User: The target is the toxin-antitoxin system HicB family antitoxin from the Terrabacteria group.

Target sequence: MPKTLEQYLALPYRLEITPSEHGGFVVRYPELLGCVTQVERMEDAIPMAREILTGWLEIALEDGMDIPVPRSIDSYSGKFIIRMPKSLHRDLAERAEVEGMSLNHYAVSVLAATTPRHTGA

Starting nanobody, numbered sequentially: QVKLEESGGGSVQTGGSLRLTCAASGRTFRRYAVGWFRQAPGKEREFVSGIIPFRGRTGYADSVKGRFTISRDNAKNTVDLQMNSLKPEDTAIYYCAATLFFFISTESDGYDYWGQGTQVTVSS

Predicted structure:
Amino acid sequence: MPKTLEQYLALPYRLEITPSEHGGFVVRYPELLGCVTQVERMEDAIPMAREILTGWLEIALEDGMDIPVPRSIDSYSGKFIIRMPKSLHRDLAERAEVEGMSLNHYAVSVLAATTPRHTGA
Amino acid sequence: QVKLEESGGGSVQTGGSLRLTCAASGRTFRRYAVGWFRQAPGKEREFVSGIIPFRGRTGYADSVKGRFTISRDNAKNTVDLQMNSLKPEDTAIYYCAATLFFFISTESDGYDYWGQGTQVTVSS
């Protein structure tokens, strides 16, 4: 039995929002080919993201498409390497020391604070 | 692949109307952004109007706003451009273009599939 709309909406599809050179923001779900739109204001991005995901999935289900499933969290090692300017490296290390944290711990806390975990569609 | 075919072009006098139709075959049109572009002799191809499947959103070049109306018919797998109050400067070859996106690109390189064009001539 194929998944229902509700089952697909529960999957953790990645949402990307990037500034456009001509003003506004491009809102897209990169795992879903063609699931992309544009908004003028950032505050419109999340409501519009929810709408295009729903619309894309509805059309795909009606057309009988094979719908991609997001990558499983188990396929991620939890490790990667960042190349950065030496000045940024210094700034992070200095801030971590002030906070009483390792550089890794401090970097993770900053990334977690700015990465939406609970607001996905 | 999507194959596109324009129809409805012709000659009219200033103030007249024409309705262009873009028909698709091979795949359903309903997931595609569709744009109309035009090219007058010696000029670059320019955006006229576009429509996406998301909430029926449409866009128009400033030069045609209020005079042209784009619409989509998913049952017939077509997109129409109703052109009213035509002017001599609307004379051009009109092209239908399609791509798999939910926004309207005003640049021709934003579209993957193109029709062969239909001539519109507006006489004084």
């Amino acid at each position: 039995m194929p998944k229902t709309l509700e089952q697909y909406l529960a999957l953790p599809y990645r949402l990307e929002i990037t500034p456009s050179e001509h003003g506004g923001f491009v809102v897209r779900y990169p795992e879903l080919l063609g699931c992309v739109t544009q908004v003028e204001r950032m505050e419109d991005a999340i409501p519009m993201a929810r709408e295009i995901l729903t619309g894309w999935l509805e059309i795909a289900l009606e057309d009988g498409m094979d719908i991609p499933v997001p990558r499983s969290i188990d396929s991620y090692s939890g490790k990667f390497i960042i190349r950065m300017p030496k000045s940024l490296h210094r700034d992070l290390a200095e801030r971590a020391e002030v906070e009483g944290m390792s550089l890794n711990h401090y970097a993770v806390s900053v990334l977690a604070a700015t990465t939406p975990r609970h607001t996905g569609a | 692949q999507v194959k596109l075919e324009e129809s409805g072009g012709g000659s009219v006098q200033t103030g007249g109307s024409l309705r262009l139709t873009c028909a698709a075959s091979g795949r359903t049109f309903r997931r595609y952004a569709v744009g109309w572009f035009r090219q007058a002799p010696g000029k670059e191809r320019e955006f006229v109007s576009g429509i996406i499947p998301f909430r029926g959103r449409t866009g128009y070049a400033d030069s045609v706003k209020g005079r042209f109306t784009i619409s989509r018919d998913n049952a017939k797998n077509t997109v129409d451009l109703q052109m009213n109050s035509l002017k001599p400067e609307d004379t051009a070859i009109y092209y239908c273009a399609a791509t798999l996106f939910f926004f309207i690109s005003t640049e021709s390189d934003g579209y993957d599939y193109w029709g062969q064009g239909t001539q519109v001539t507006v006489s004084s």

Advisor: All structures and binding outcomes here are computed predictions, not laboratory measurements.

User: What does F103Q do in the nanobody's CDR3 loop?

Advisor: Predicted affinity stays about level. Neither version has a reliable modelled placement on the target, so there are no contacts to compare. The starting design remains the running best.

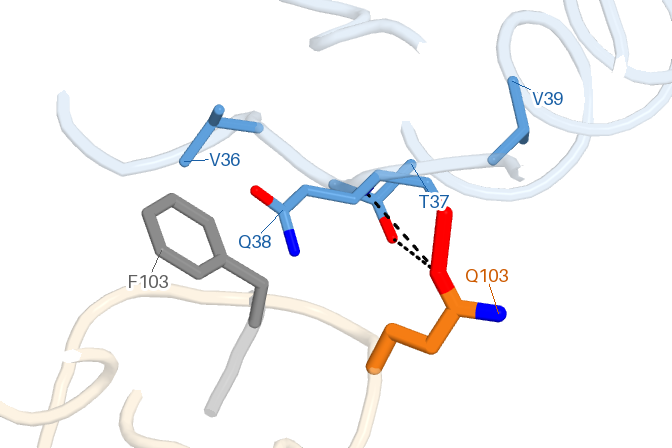
F103Q near target Val36, Thr37 and Gln38, with the old side chain gray, the new one orange and target residues blue. Each close-up shows one of several predicted models, with close polar atoms joined by dashes; the text goes by what most predictions agree on, which may be fewer bonds.

User: What about R57V in CDR2?

Advisor: The two designs are about equal by the score. Exchanging a positive charge for a small hydrophobic group leaves the binding position uncertain, and Arg57 stays.

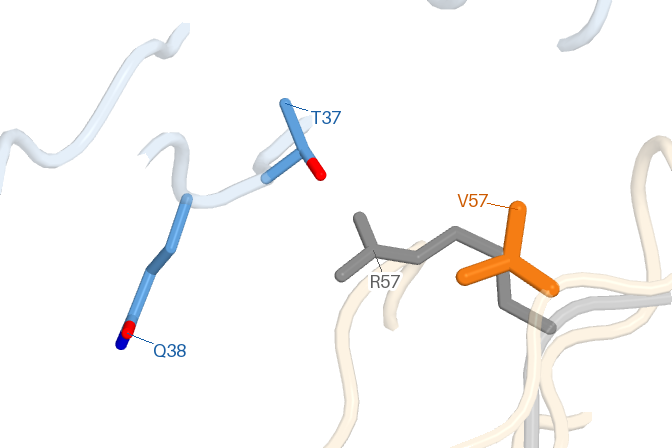
R57V with target Thr37 and Gln38.

User: And R30N in CDR1?

Advisor: This is expected to be a weaker binder, so Arg30 is kept. Asparagine is shorter and uncharged, but with neither design dependably placed, contacts cannot explain the loss.

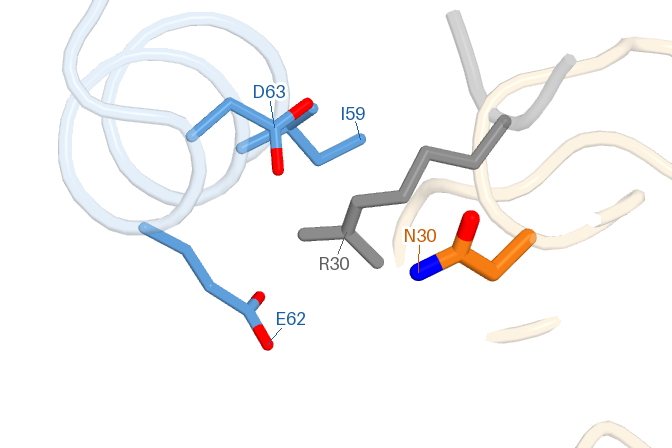
R30N with target Ile59, Glu62 and Asp63.

User: How does F102T in CDR3 fare?

Advisor: It brings no clear predicted gain or loss and is set aside. The complex is still unsettled, so this says little about what the ring could do at a formed interface.

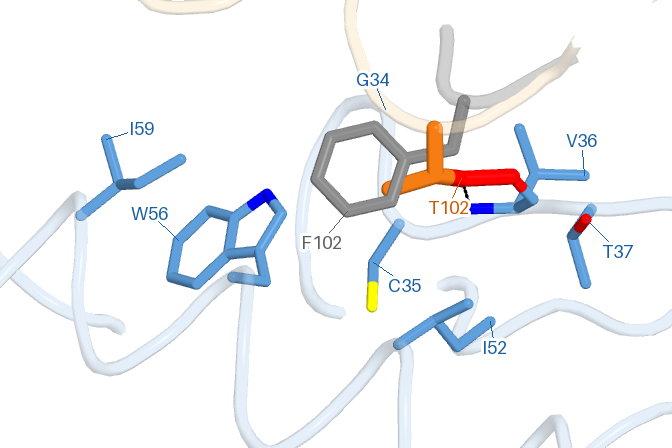
F102T with target Cys35, Ile52 and Trp56.

User: What happens with F101A, next door?

Advisor: Predicted affinity rises sharply, making this the running best. The nanobody now takes a defined position, with Ala101 just grazing target Gly34 and Val36. Since alanine contributes so little contact, the likely benefit is removing a bulky ring that kept CDR3 from settling against the target.

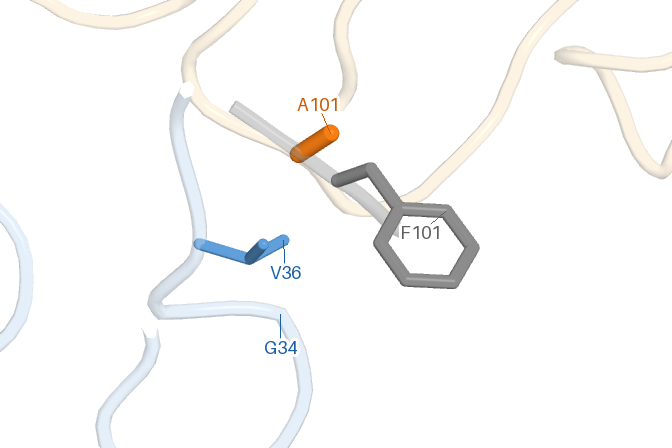
F101A with target Gly34 and Val36.

User: On that design, what does R55K in CDR2 do?

Advisor: Expected binding is essentially unchanged. Arg55 forms a salt bridge with target Glu51, and lysine does the same, suggesting that either positive side chain serves. The running best keeps arginine.

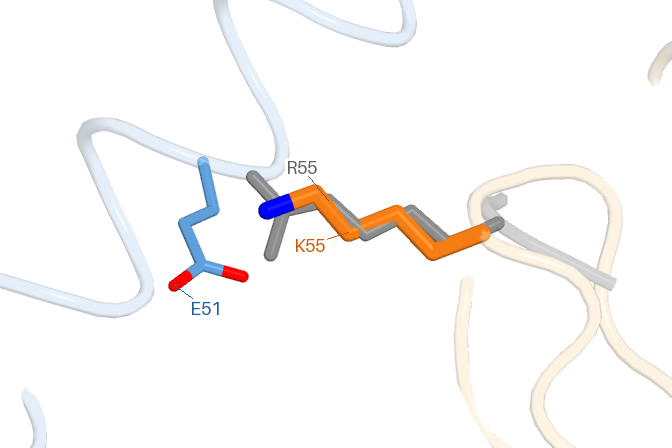
R55K with target Glu51.

User: And F54Y in the same loop?

Advisor: It gives a predicted gain and is carried forward. Phe54 rests against target Glu51, whereas Tyr54 also lies against Gly55 and Glu58 of that helix and hydrogen-bonds to Glu58. The added hydroxyl plausibly suits this acidic surface while preserving the ring's packing. Binder Phe102 also picks up contact with target Cys35.

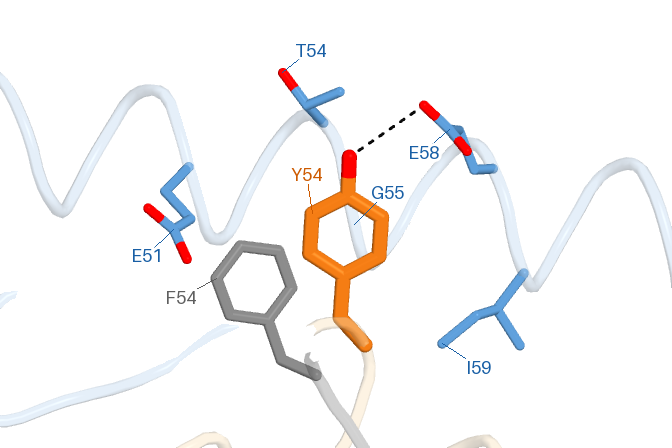
F54Y with target Glu51, Gly55 and Glu58.

User: What comes of I52T, also in CDR2?

Advisor: The design is superior by the score and becomes the running best. Neither isoleucine nor threonine makes lasting contact with the target, though binder Arg55 gains packing against target Glu51. The smaller, more polar side chain may act indirectly by adjusting the loop, but the contacts do not establish that.

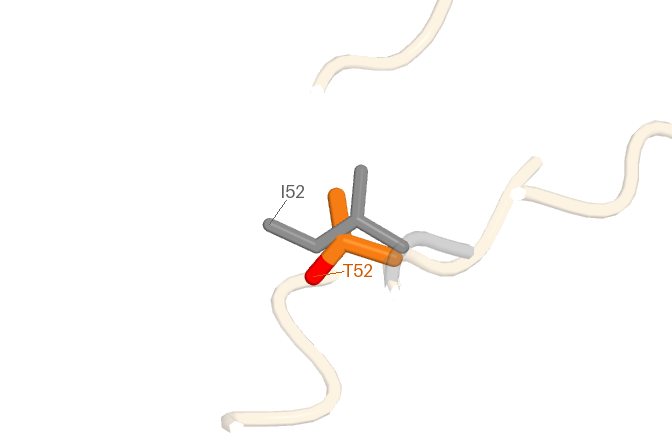
I52T, with no target residue near enough to be drawn.

User: What does Y54E do?

Advisor: Predicted affinity falls steeply, so Tyr54 stays. In the running best, its ring covers target Glu51, Thr54, Gly55 and Glu58. Glutamate instead contacts Ile59 and brings its negative charge near Glu62. Lost ring packing and repulsion from the acidic helix probably both contribute.

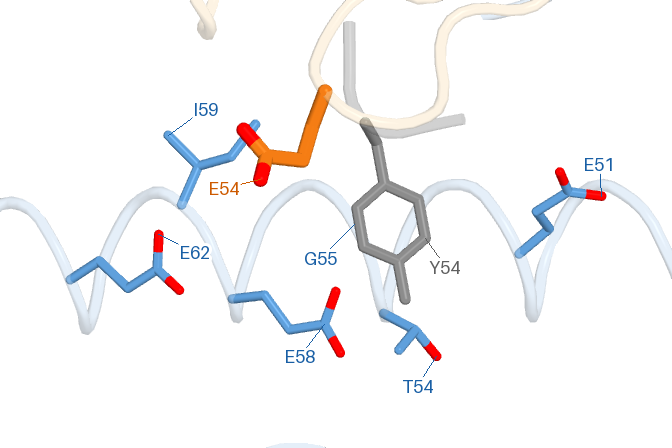
Y54E with target Glu51, Thr54, Gly55, Glu58, Ile59 and Glu62.

User: How does R55K fare with Thr52 and Tyr54 in place?

Advisor: Predicted affinity again holds steady, and arginine is retained. Here both side chains lie against target Glu51, so the two long, positive residues appear interchangeable.

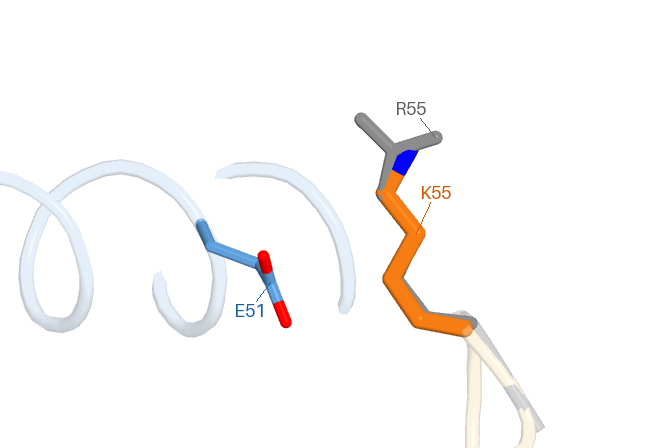
R55K alongside target Glu51.

User: What about F103G?

Advisor: A much weaker binder is expected, and the change is dropped. Phe103 lies across the target strand at Val36, Thr37 and Gln38, while glycine only brushes the first two. Binder Phe102 gains contact with target Ile59, but binder Arg30 loses its packing on Ile59 and Glu62, and Arg55 its packing on Glu51. Removing the side chain and making the backbone more flexible may unsettle all three loops' fit.

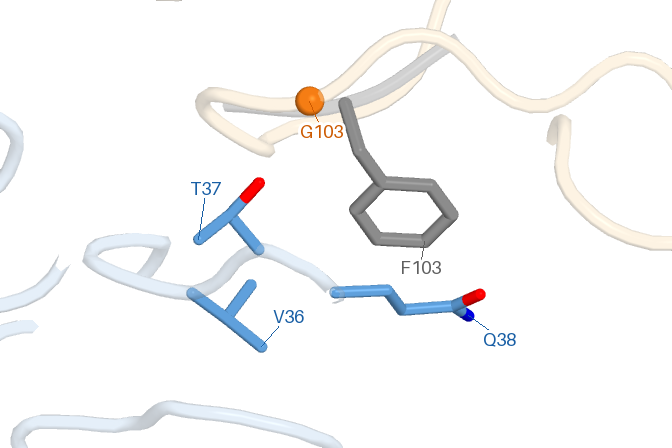
F103G with target Val36, Thr37 and Gln38.

User: And T99V in CDR3?

Advisor: The score barely distinguishes it from the running best, which keeps Thr99. Neither of these similarly shaped residues touches the target consistently. Binder Leu100 gains contact with target Gly34, with no evident benefit.

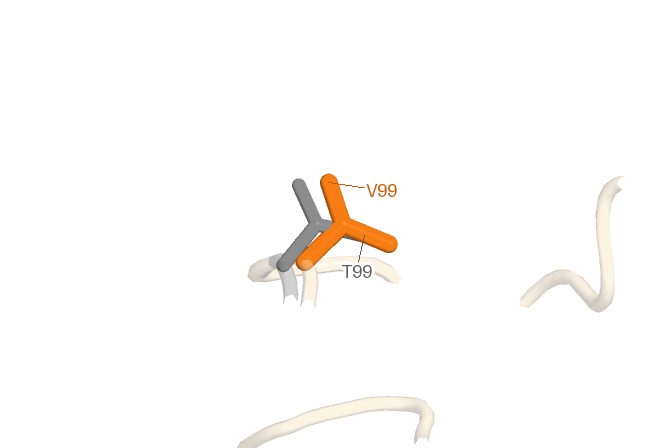
T99V, with no target residue within drawing range.

User: What does F102L do?

Advisor: It causes a large predicted loss, so Phe102 remains. The ring nestles against target Cys35, Ile52, Gly55 and Trp56, while its backbone hydrogen-bonds to the backbone of Val36 and to Thr37. Leucine keeps only the Val36 bond and the Ile52 contact. Binder Tyr54 also loses contact with target Thr54 and Glu58, and binder Arg55 with Glu51. Leucine is hydrophobic, but apparently too small or differently shaped to fill this site.

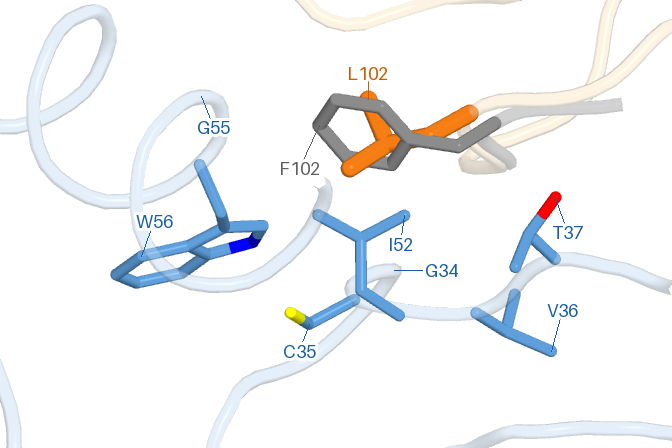
F102L with target Cys35, Val36, Thr37, Ile52, Gly55 and Trp56.

User: How about A101V?

Advisor: Binding is predicted to be about as strong, and Ala101 stays. Valine packs against target Val36, which alanine only skims. Binder Thr28 and Leu100 also gain packing with target Asp63 and Gly34, respectively. There seems to be room for a modestly larger residue, though the extra contacts bring no clear advantage.

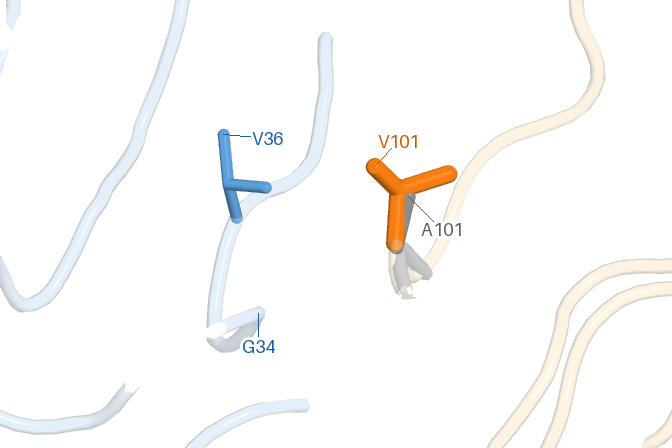
A101V with target Gly34 and Val36.

User: What happens with F103L?

Advisor: The design is comparable by the score and does not replace the running best. Leucine covers target Val36, Thr37 and Gln38 just as phenylalanine does. Taken with the glycine result, this suggests the position needs a substantial side chain, though not necessarily a ring.

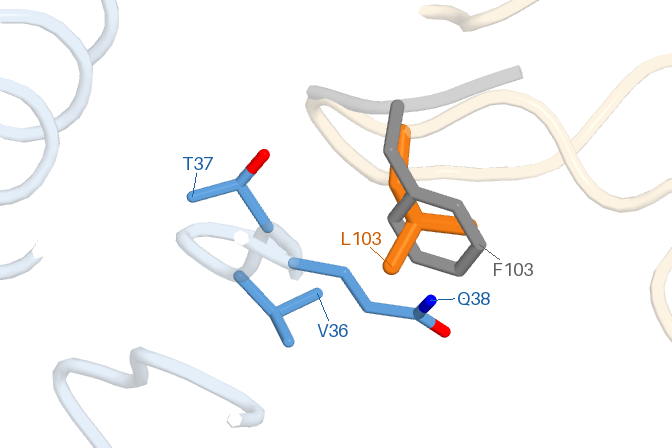
F103L with target Val36, Thr37 and Gln38.

User: And R30H?

Advisor: Predicted affinity hardly moves, so Arg30 is retained. Arginine rests on target Ile59 and Glu62 and forms salt bridges with Glu62 and Asp63. Histidine contacts Ile59 and Asp63 and hydrogen-bonds to the latter. These interactions seem to compensate for the salt bridges.

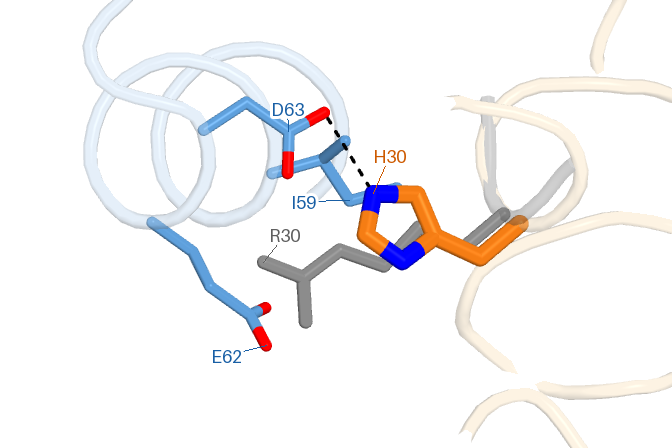
R30H with target Ile59, Glu62 and Asp63.

User: What does F102N do?

Advisor: It is far inferior by the score and is not kept. Asparagine preserves the backbone hydrogen bonds to target Val36 and Thr37 but loses the ring's packing on Cys35, Ile52, Gly55 and Trp56. Binder Tyr54 also loses target Thr54 and Glu58. New contacts from binder Arg30, Arg31 and Leu100 to target Asp63, Trp56 and Gly34, respectively, do not make up the difference. Backbone pairing alone appears insufficient.

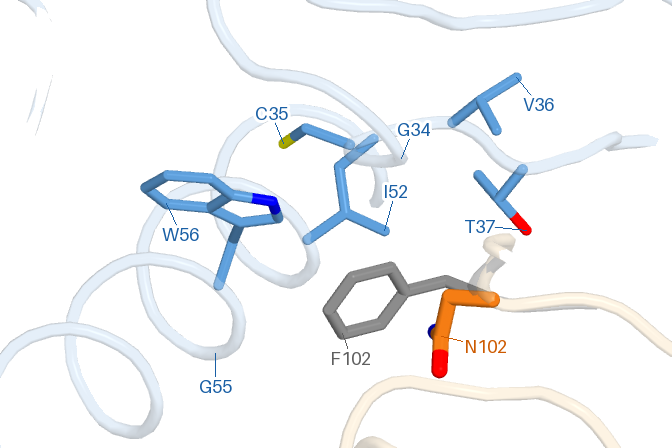
F102N with target Cys35, Val36, Thr37, Ile52, Gly55 and Trp56.

User: Which design is best overall?

Advisor: The one carrying F101A, F54Y and I52T. It is expected to be a much stronger binder than the start, and its interface is confidently modelled.

Final sequence: QVKLEESGGGSVQTGGSLRLTCAASGRTFRRYAVGWFRQAPGKEREFVSGITPYRGRTGYADSVKGRFTISRDNAKNTVDLQMNSLKPEDTAIYYCAATLAFFISTESDGYDYWGQGTQVTVSS

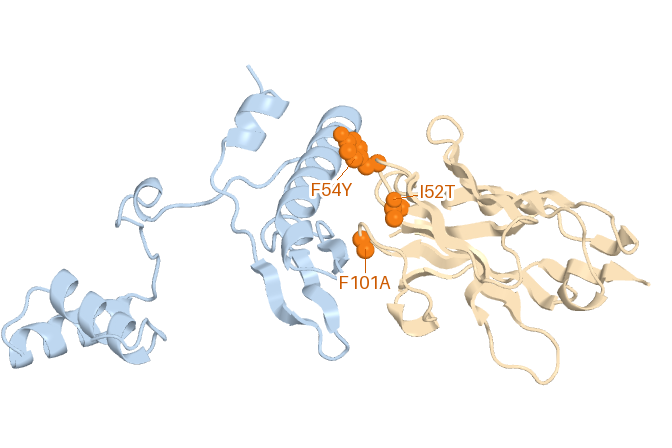
The whole final complex, with the target pale blue, the binder pale orange and side chains differing from the start as orange spheres.

User: What does this target want from a binder?

Advisor: The predictions favor an interface built around CDR3. Binder Phe102 sets an aromatic ring between the target's strand and helix, against Cys35, Ile52, Gly55 and Trp56, while its backbone pairs with Val36. Position 103 suits phenylalanine or leucine along that strand, and position 101 a small residue, alanine or valine. Binder Leu100 adds contact with target Leu33.

Along the acidic helix, they favor tyrosine at binder position 54, supported indirectly by threonine at 52. Arginine or lysine at 55 meets target Glu51, which also forms a salt bridge with binder Arg57. In CDR1, arginine or histidine at 30 suits the patch around target Ile59 and Asp63, while binder Thr28 hydrogen-bonds to Asp63 and Arg31 rests on target Ile59 and Met65.

The predictions argue against a bulky ring at binder position 101, losing the ring at 102 once the interface has formed, glycine at 103, a negative charge at 54 and, on less certain evidence, asparagine at 30.